Reading a nanobody interface through its mutants

The target is a YCII-related domain-containing protein from the Bacteroidota/Chlorobiota group: MKHFVVEIIYKASIEKISELRPVHREFLKKGYEKGLLLVSGPQTPQIGGIVIARAESMEEIAEYFSGDPYSTANAAHYQFIEFTPVSRQEFMNGWINDK

The starting binder is a nanobody: QVQLQESGGGLVQAGGSLRLSCAASGSFLSILFNGWYRQAPGKQRELLASIPNMFKARYADSVKDRFTISRDNAKNTVYLQINSLKPEDTAVYYCNSLISPENGRPFLYWGQGTQVTVSS

The two are predicted to dock like this:
């Protein structure tokens, strides 16, 4: 199991992003239900979003985000950062899968 | 600086075939993933097929017996062979790729689309 930060960077106007946000949030619900996503939210300042995710590969999480309404409407682009969680709160052990 | 360009669309009679191409150009280190999608007017974009760099291709159930994705790493090109075409296959076909640049983080890129029109 690998761990990622997904940075969503808006390419469209804030009006277009606001229009798409409800369907984007419905899309994220599916990712939470599948156990791919831990936490997500808009950046401050609101130039995009951050998602903390896990998957078997970067290809898997990128395929998932290919279906995001922000992606299919060409309203945002996506950067993928893999990291190794070596320090964590104890309640995160089930998410991290230490071994 | 990275661009994806689809080609190979057009008008075809029902029962016919087309081979779509998606060529990646520009400066980058590697292609990690390729996907083919389509979007009909008034409908959501749907995944048809995907191929990770080192793994087996995957297909949507609706097309798995008619469509074949393949990849030519030397040409940085992914193909979608679409056979036994039906009028309901009429759509704009898009490719995407997860591409790792020489400097920076992998990004998800989309092509501009190629129209496929299937006449009855």
């Amino acid at each position: 199991m690998k761990h990622f930060v997904v940075e969503i960077i808006y390419k469209a106007s804030i009006e277009k992003i606001s229009e798409l946000r409800p369907v984007h949030r419905e899309f994220l619900k599916k990712g939470y239900e599948k156990g791919l996503l831990l936490v997500s939210g808009p950046q401050t300042p609101q130039i995009g979003g951050i998602v903390i995710a896990r998957a078997e590969s970067m290809e898997e999480i990128a395929e998932y985000f290919s279906g995001d309404p922000y992606s299919t409407a060409n309203a945002a682009h996506y950067q993928f950062i893999e990291f190794t969680p070596v320090s964590r709160q104890e309640f995160m052990n089930g998410w991290i899968n230490d071994k | 600086q990275v661009q994806l360009q689809e080609s190979g669309g057009g008008l075809v009679q029902a029962g016919g075939s087309l081979r779509l191409s998606c060529a990646a150009s520009g400066s980058f280190l590697s292609i990690l993933f390729n996907g083919w999608y389509r979007q009909a007017p008034g409908k959501q974009r749907e995944l048809l097929a995907s191929i990770p760099n080192m793994f087996k291709a995957r297909y949507a159930d609706s097309v798995k017996d008619r469509f074949t994705i393949s990849r030519d790493n030397a040409k940085n090109t992914v193909y979608l062979q679409i056979n036994s075409l039906k009028p309901e296959d009429t759509a704009v076909y898009y490719c995407n790729s997860l591409i790792s640049p020489e400097n920076g983080r992998p990004f998800l890129y989309w092509g501009q689309g190629t129209q496929v029109t299937v006449s009855s």

The site combines a helical face of the target, including M58, E59, A62, E63, F65, S66, S71 and T72, with a strand running from Y78 to E82. The nanobody's CDR3 loop reaches both, while CDR1, CDR2 and the framework meet the helical face. Numbering is sequential along each chain, not by an antibody scheme. Every structure and effect here comes from computation, with no experimental test. Each mutant is built on the best design so far, the incumbent, and compared with it. Swaps are always in the binder.

Binder L32, in CDR1, rests against target E59. What happens when L32N makes it polar? Predicted affinity is about the same, and the starting design remains the incumbent. Asparagine still touches E59, so this contact does not seem to require a hydrophobic side chain.

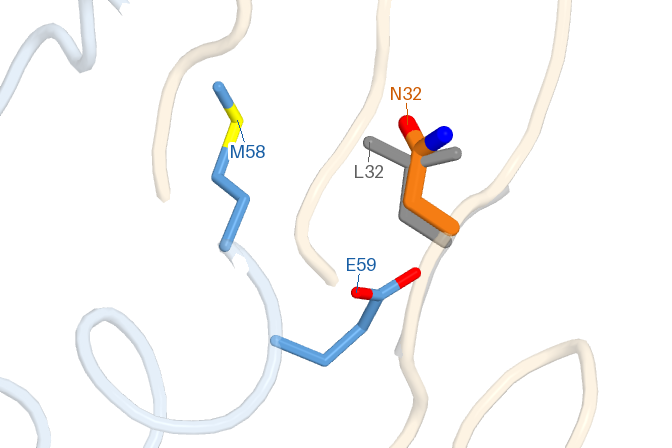
L32N beside target M58 and E59, with the old side chain gray, the new one orange and target residues blue. Throughout, dashed lines are the polar contacts of just the one model drawn; the discussion ignores those that don't recur across predictions.

In CDR3, binder F107 lies across target H77, Y78 and Q79. What does trading its ring for leucine, F107L, do? The modelled interaction hardly changes, and the swap is not kept. Leucine reaches only Q79, suggesting that the ring's wider contacts add little.

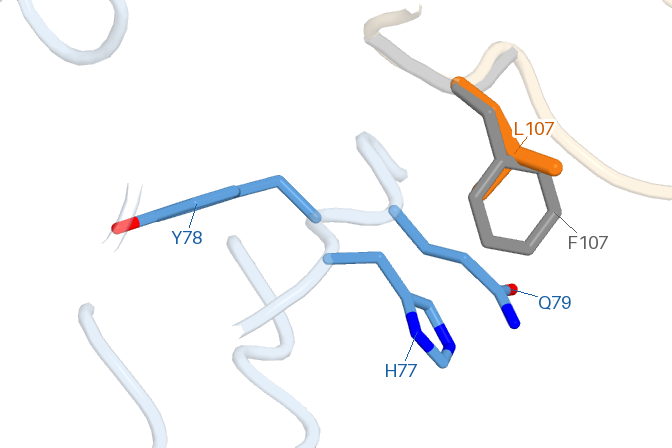
F107L with target H77, Y78 and Q79.

Binder R105, also in CDR3, leans on target Q79 and I81. How does the short, uncharged valine of R105V compare? The predicted effect is neutral, so arginine stays. Valine touches the same residues, and the charge appears dispensable here.

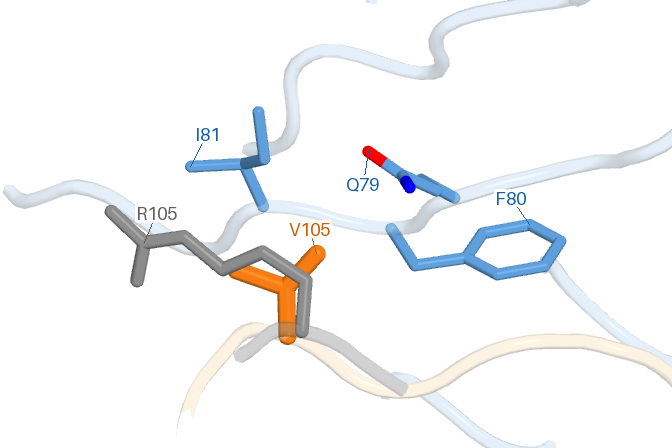
R105V with target Q79, F80 and I81.

Binder L108 touches target S66, and its backbone hydrogen-bonds to that of target Y78. What follows from L108N? The predicted loss is large, and the swap is dropped. The mutant cannot be placed reliably on the target, so its contacts are unknown. Asparagine could offer the same backbone bond, which suggests that leucine's nonpolar side chain matters in its own right.

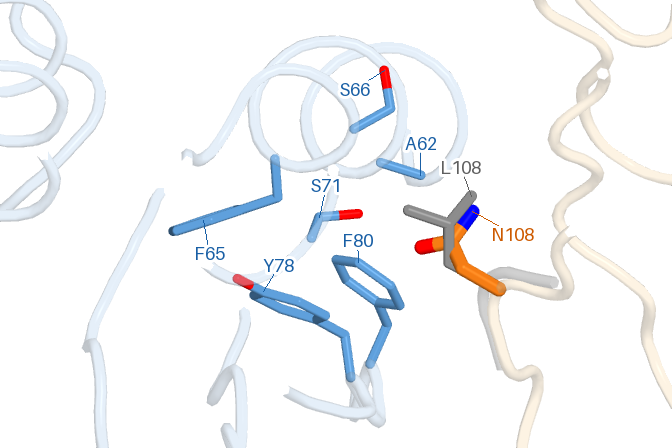
L108N with target A62, F65, S66, S71, Y78 and F80.

Binder N96, at the base of CDR3, hydrogen-bonds to target S66. How does another polar residue fare in N96S? Predicted affinity is much lower, and asparagine stays. No dependable binding geometry emerges. Serine can form hydrogen bonds too, but it may lack the reach of the amide.

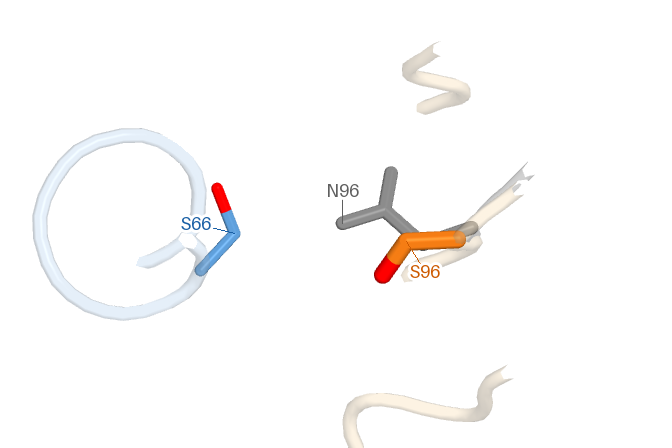
N96S with target S66.

Binder R105, F107 and L108 together follow the target strand from H77 to I81, with L108 also touching S66. What does R105P/F107M/L108G make of this stretch? The modelled interaction gets much weaker, and the mutant is discarded. Its position on the target is uncertain. Removing L108 is a plausible cause, given the asparagine result, but these swaps cannot be judged separately.

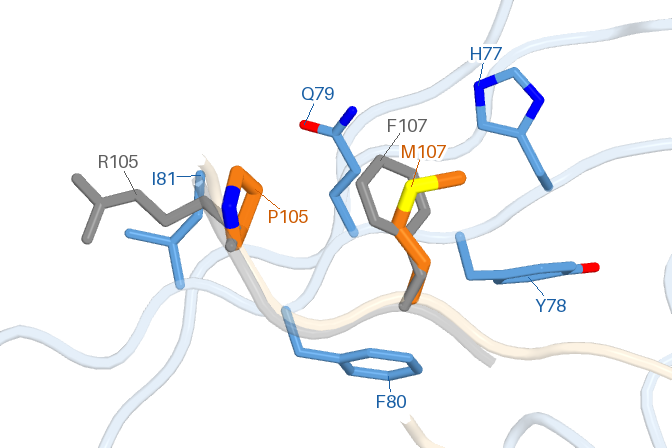
The F107M and R105P swaps with target H77, Y78, Q79, F80 and I81.

Binder F33 touches target E59 and E63, and binder L98 nestles among M58, A62 and F80. Binder P106 touches M58 and makes a backbone hydrogen bond with F80. What comes of F33Q/L98M/P106V? A large predicted loss leaves the incumbent in place. The model finds no convincing complex, and any of the three swaps could be responsible.

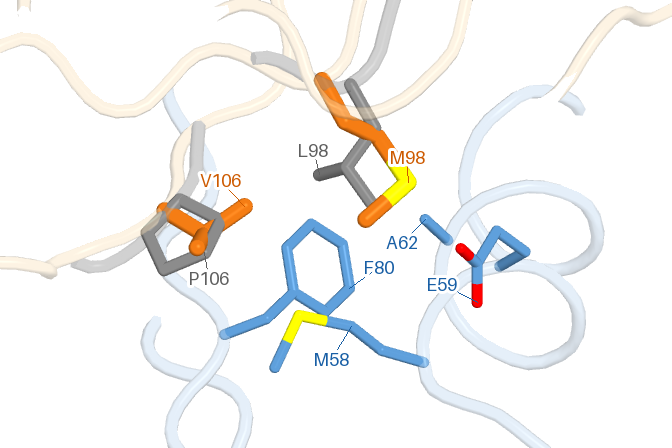
The L98M and P106V swaps with target M58, E59, A62 and F80.

What about L98I alone, which puts an isomer of leucine against target M58, A62 and F80? The predicted effect is strongly negative, and leucine stays. Again there is no trustworthy arrangement to inspect. Isoleucine is similarly hydrophobic but branches closer to the backbone, so this patch probably selects for shape as well.

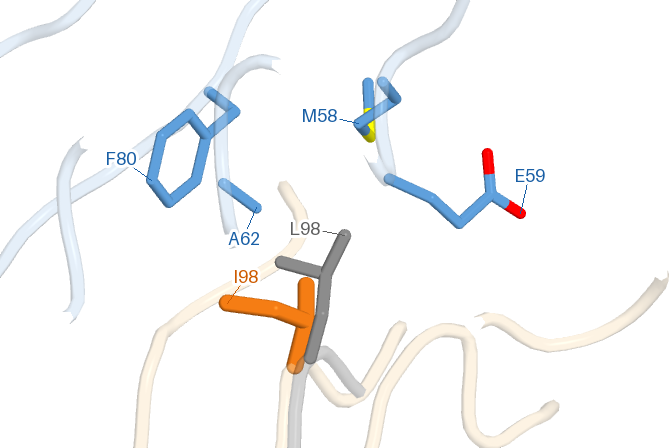
L98I with target M58, E59, A62 and F80.

Binder P106 sets its ring against target M58 while its backbone bonds to F80. What happens when P106G removes the ring? The predicted gain is large, and this mutant becomes the incumbent. Glycine gives up M58 but keeps the F80 bond. Binder G104 gains a backbone hydrogen bond with target E82, R105 hydrogen-bonds to Q79 instead of leaning on it, and L98 reaches E59. Binder Y37 loses its bond to S66, and P52 slips away from E59. Glycine's small size and flexibility probably let CDR3 pair further along the target strand, outweighing these losses.

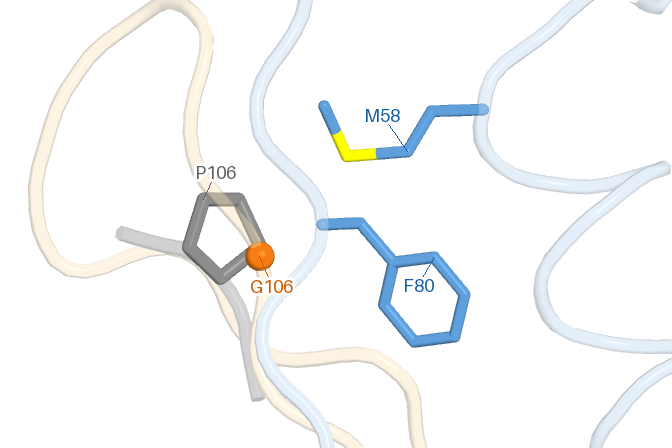
P106G with target M58 and F80.

Back in CDR1, binder L32 touches target E59. What does the aromatic ring of L32Y bring? Predicted affinity is lower, so the swap is dropped. Tyrosine touches M58 as well as E59, and the contacts do not explain the loss. A wider footprint is not automatically a better one.

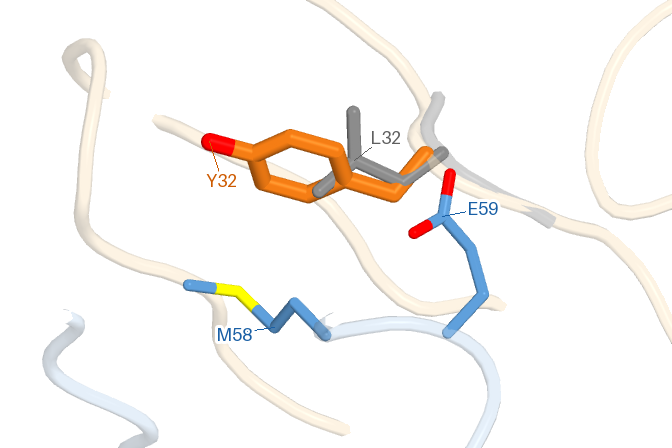
L32Y with target M58 and E59.

Binder G104 now bonds through its backbone to target E82. What is the effect of adding a side chain with G104M? The modelled interaction becomes far weaker, and glycine stays. The E82 bond disappears, and methionine only grazes M58, F80, I81 and E82. Strand pairing here probably needs the close approach or backbone angles that glycine allows.

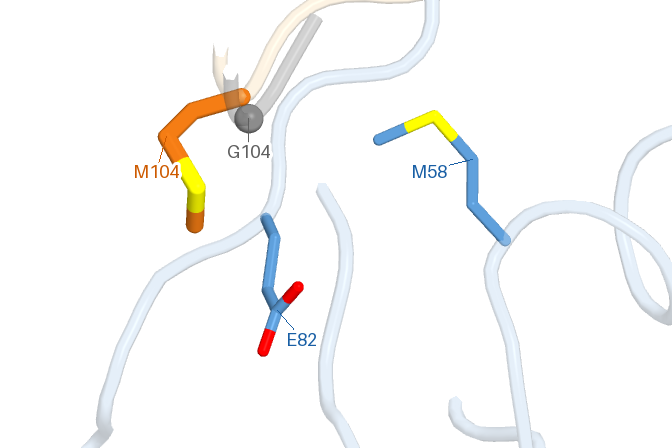
G104M with target M58 and E82.

Binder S50, in CDR2, hydrogen-bonds to target E63. Binder R105 bonds to Q79 and touches I81, while G106 pairs with F80. How does S50K/R105L/G106H fare? It is set aside with a large predicted loss. Lysine forms a salt bridge with E63, and histidine touches M58 while keeping the F80 bond. However, leucine scarcely reaches Q79, F33 leaves E63, and the bond from G104 to E82 is gone. Shortened strand pairing may be the main cost, though no swap is isolated.

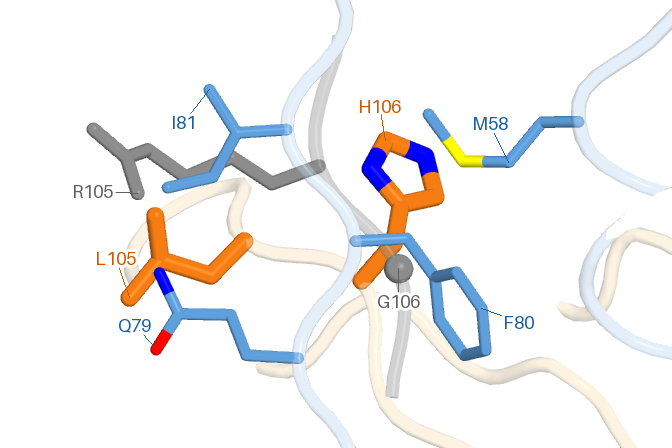
The G106H and R105L swaps with target M58, Q79, F80 and I81.

In the incumbent, binder F33 lies against target E59, A62 and E63. What does F33R change? The predicted effect is positive, giving a new incumbent that carries both R33 and G106. Arginine gives up A62, stays against both glutamates and forms a salt bridge with E63. Binder L108 also gains contact with target Y78. A long, positive side chain likely suits this acidic patch better than a neutral ring.

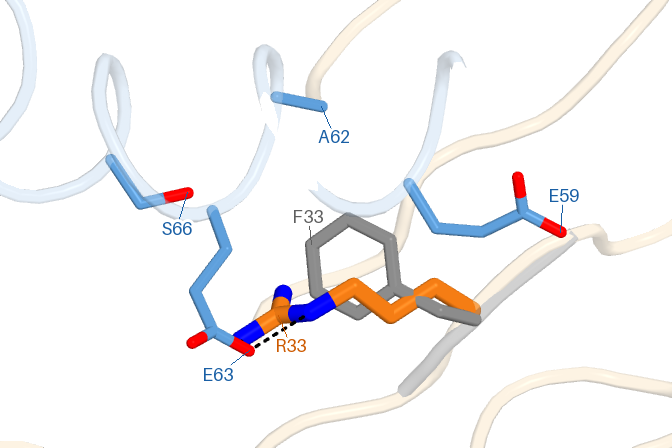
F33R with target E59, A62, E63 and S66.

Binder R58, in CDR2, also forms a salt bridge with target E63. Where does R58K lead? Predicted affinity is essentially unchanged, and the swap is not adopted. Lysine makes no lasting contact with the target, so this bridge seems to contribute little, perhaps because R33 already pairs with E63.

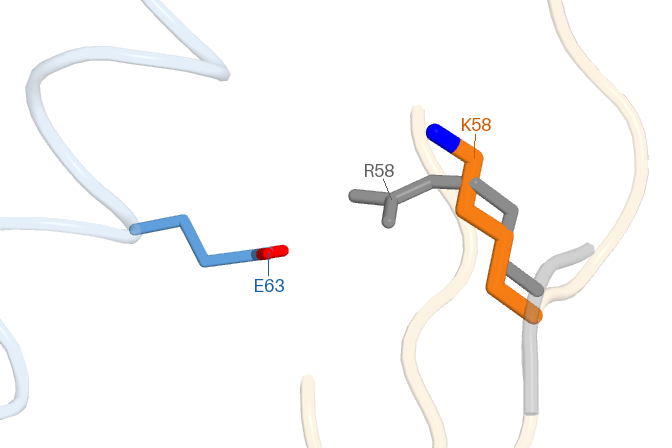
R58K with target E63.

Binder G106 meets target F80 through its backbone. What happens with a hydrophobic side chain there, in G106L? The predicted effect is strongly negative, so glycine remains. Leucine touches M58 and keeps the F80 bond, but G104 loses its bond to E82, and binder L32 and L98 leave E59. Proline, histidine and leucine at 106 all touch M58, and all go without the E82 bond. Bulk here apparently holds the loop away from the strand.

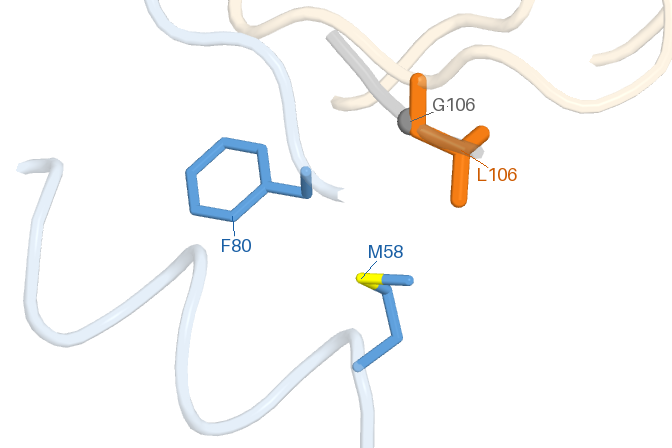
G106L with target M58 and F80.

In CDR2, binder P52 only brushes target E59, while N53 and M54 have no persistent target contact. What does P52I/N53A/M54S do? The modelled interaction gets stronger, and all three swaps enter the incumbent. Isoleucine settles against E59, while alanine and serine stay clear of the target. That contact may help, but so may a change in loop shape, and the credit belongs to the set.

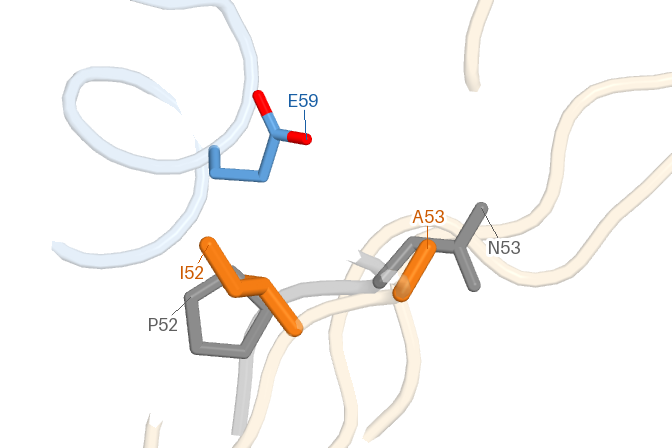
The P52I and N53A swaps with target E59.

Binder L98 now touches target M58, E59, A62 and F80, and G104 bonds to E82. Binder L108 sits among F65, Y78 and F80, keeping its backbone bond to Y78. What results from L98V/G104T/L108F? Predicted affinity is far lower, and the incumbent stands. The model cannot settle on a bound arrangement. Each position has already shown a predicted loss when changed alone, so several swaps may contribute.

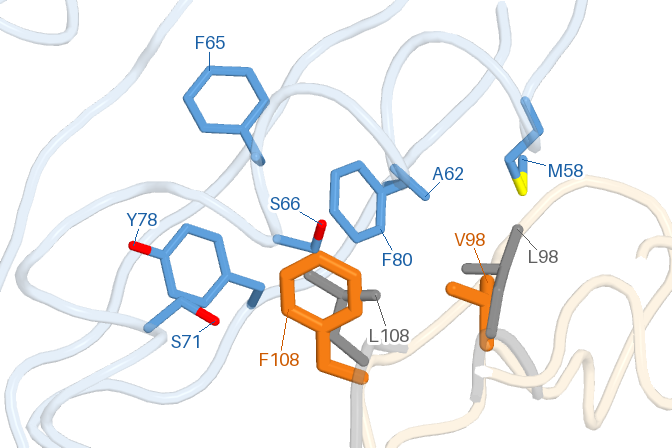
The L108F and L98V swaps with target M58, A62, F65, S66, S71, Y78 and F80.

Binder R58 still bridges to target E63. What if R58N removes the charge altogether? There is no appreciable predicted gain or loss, and arginine is retained. Like lysine, asparagine does not hold on to the target, which supports the view that this bridge is expendable.

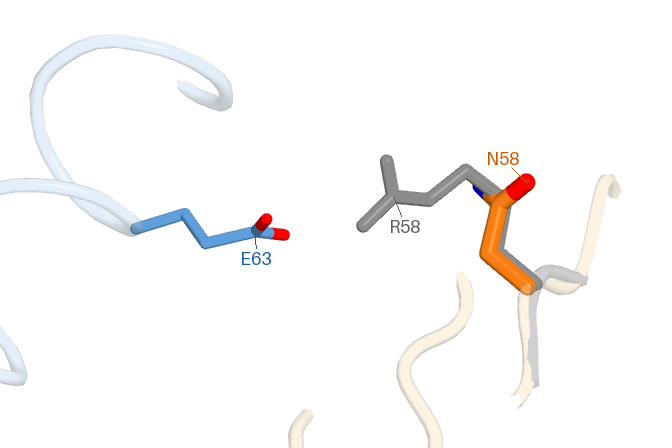
R58N with target E63.

Binder R33 touches target E59 and bridges to E63, N96 bonds to S66, and F107 rests on Q79. How does R33N/N96T/F107L compare? The predicted loss is large, and the mutant is rejected. Asparagine touches only E59, threonine loses S66, and leucine just skims Y78 and Q79. Binder S50 gains a bond to E63, but W110 loses its bond to the backbone of target S71, and L108 no longer rests against Y78. Since F107L alone was neutral earlier, the swaps at 33 and 96 are the likelier causes.

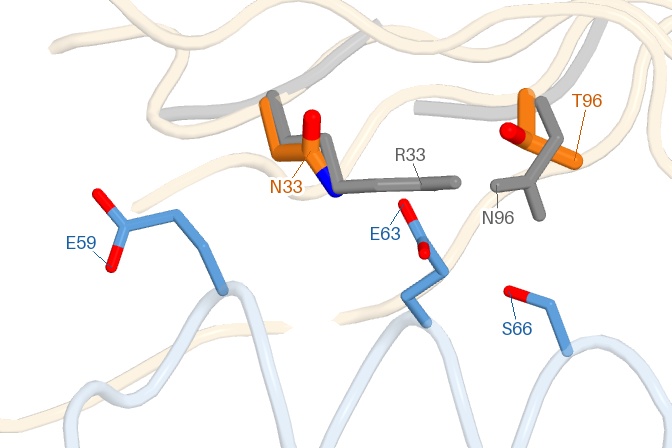
The R33N and N96T swaps with target E59, E63 and S66.

The best design overall carries F33R/P52I/N53A/M54S/P106G, with a confidently modelled interface and much higher predicted affinity than the start: QVQLQESGGGLVQAGGSLRLSCAASGSFLSILRNGWYRQAPGKQRELLASIIASFKARYADSVKDRFTISRDNAKNTVYLQINSLKPEDTAVYYCNSLISPENGRGFLYWGQGTQVTVSS

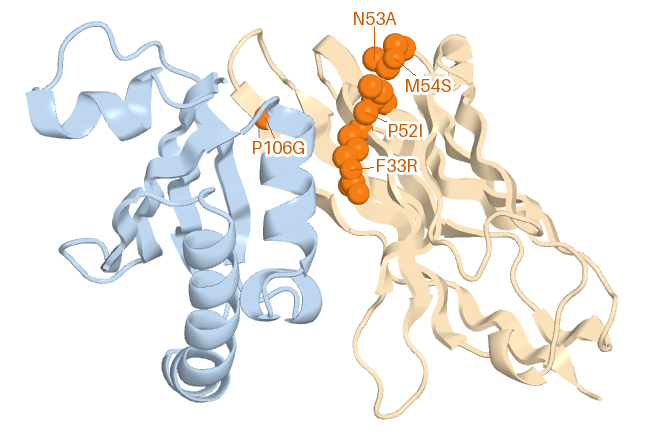
The final complex, with the target pale blue, the binder pale orange and side chains that differ from the start as orange spheres.

Against this target, the predictions favor a CDR3 that pairs backbone to backbone with the strand, joining binder 104, 106 and 108 to target E82, F80 and Y78. Glycine is preferred at 104 and 106, and leucine at 98 and 108, where it meets the largely nonpolar surface of target M58, A62, F65, Y78 and F80. On the helical face, they favor asparagine at binder 96 for target S66, arginine at 33 for E59 and E63, and I52, A53 and S54 as a group. Framework R45, L47 and W110 also make contact but were never varied.

Binder 58, 105 and 107 appear more forgiving, and 32 accepts asparagine but is less suited to tyrosine. The predictions argue against adding bulk at 104 or 106, shortening N96, or replacing L98 or L108, even with a close relative. Above all, they disfavor an extra side-chain contact that comes at the cost of backbone pairing with the target strand.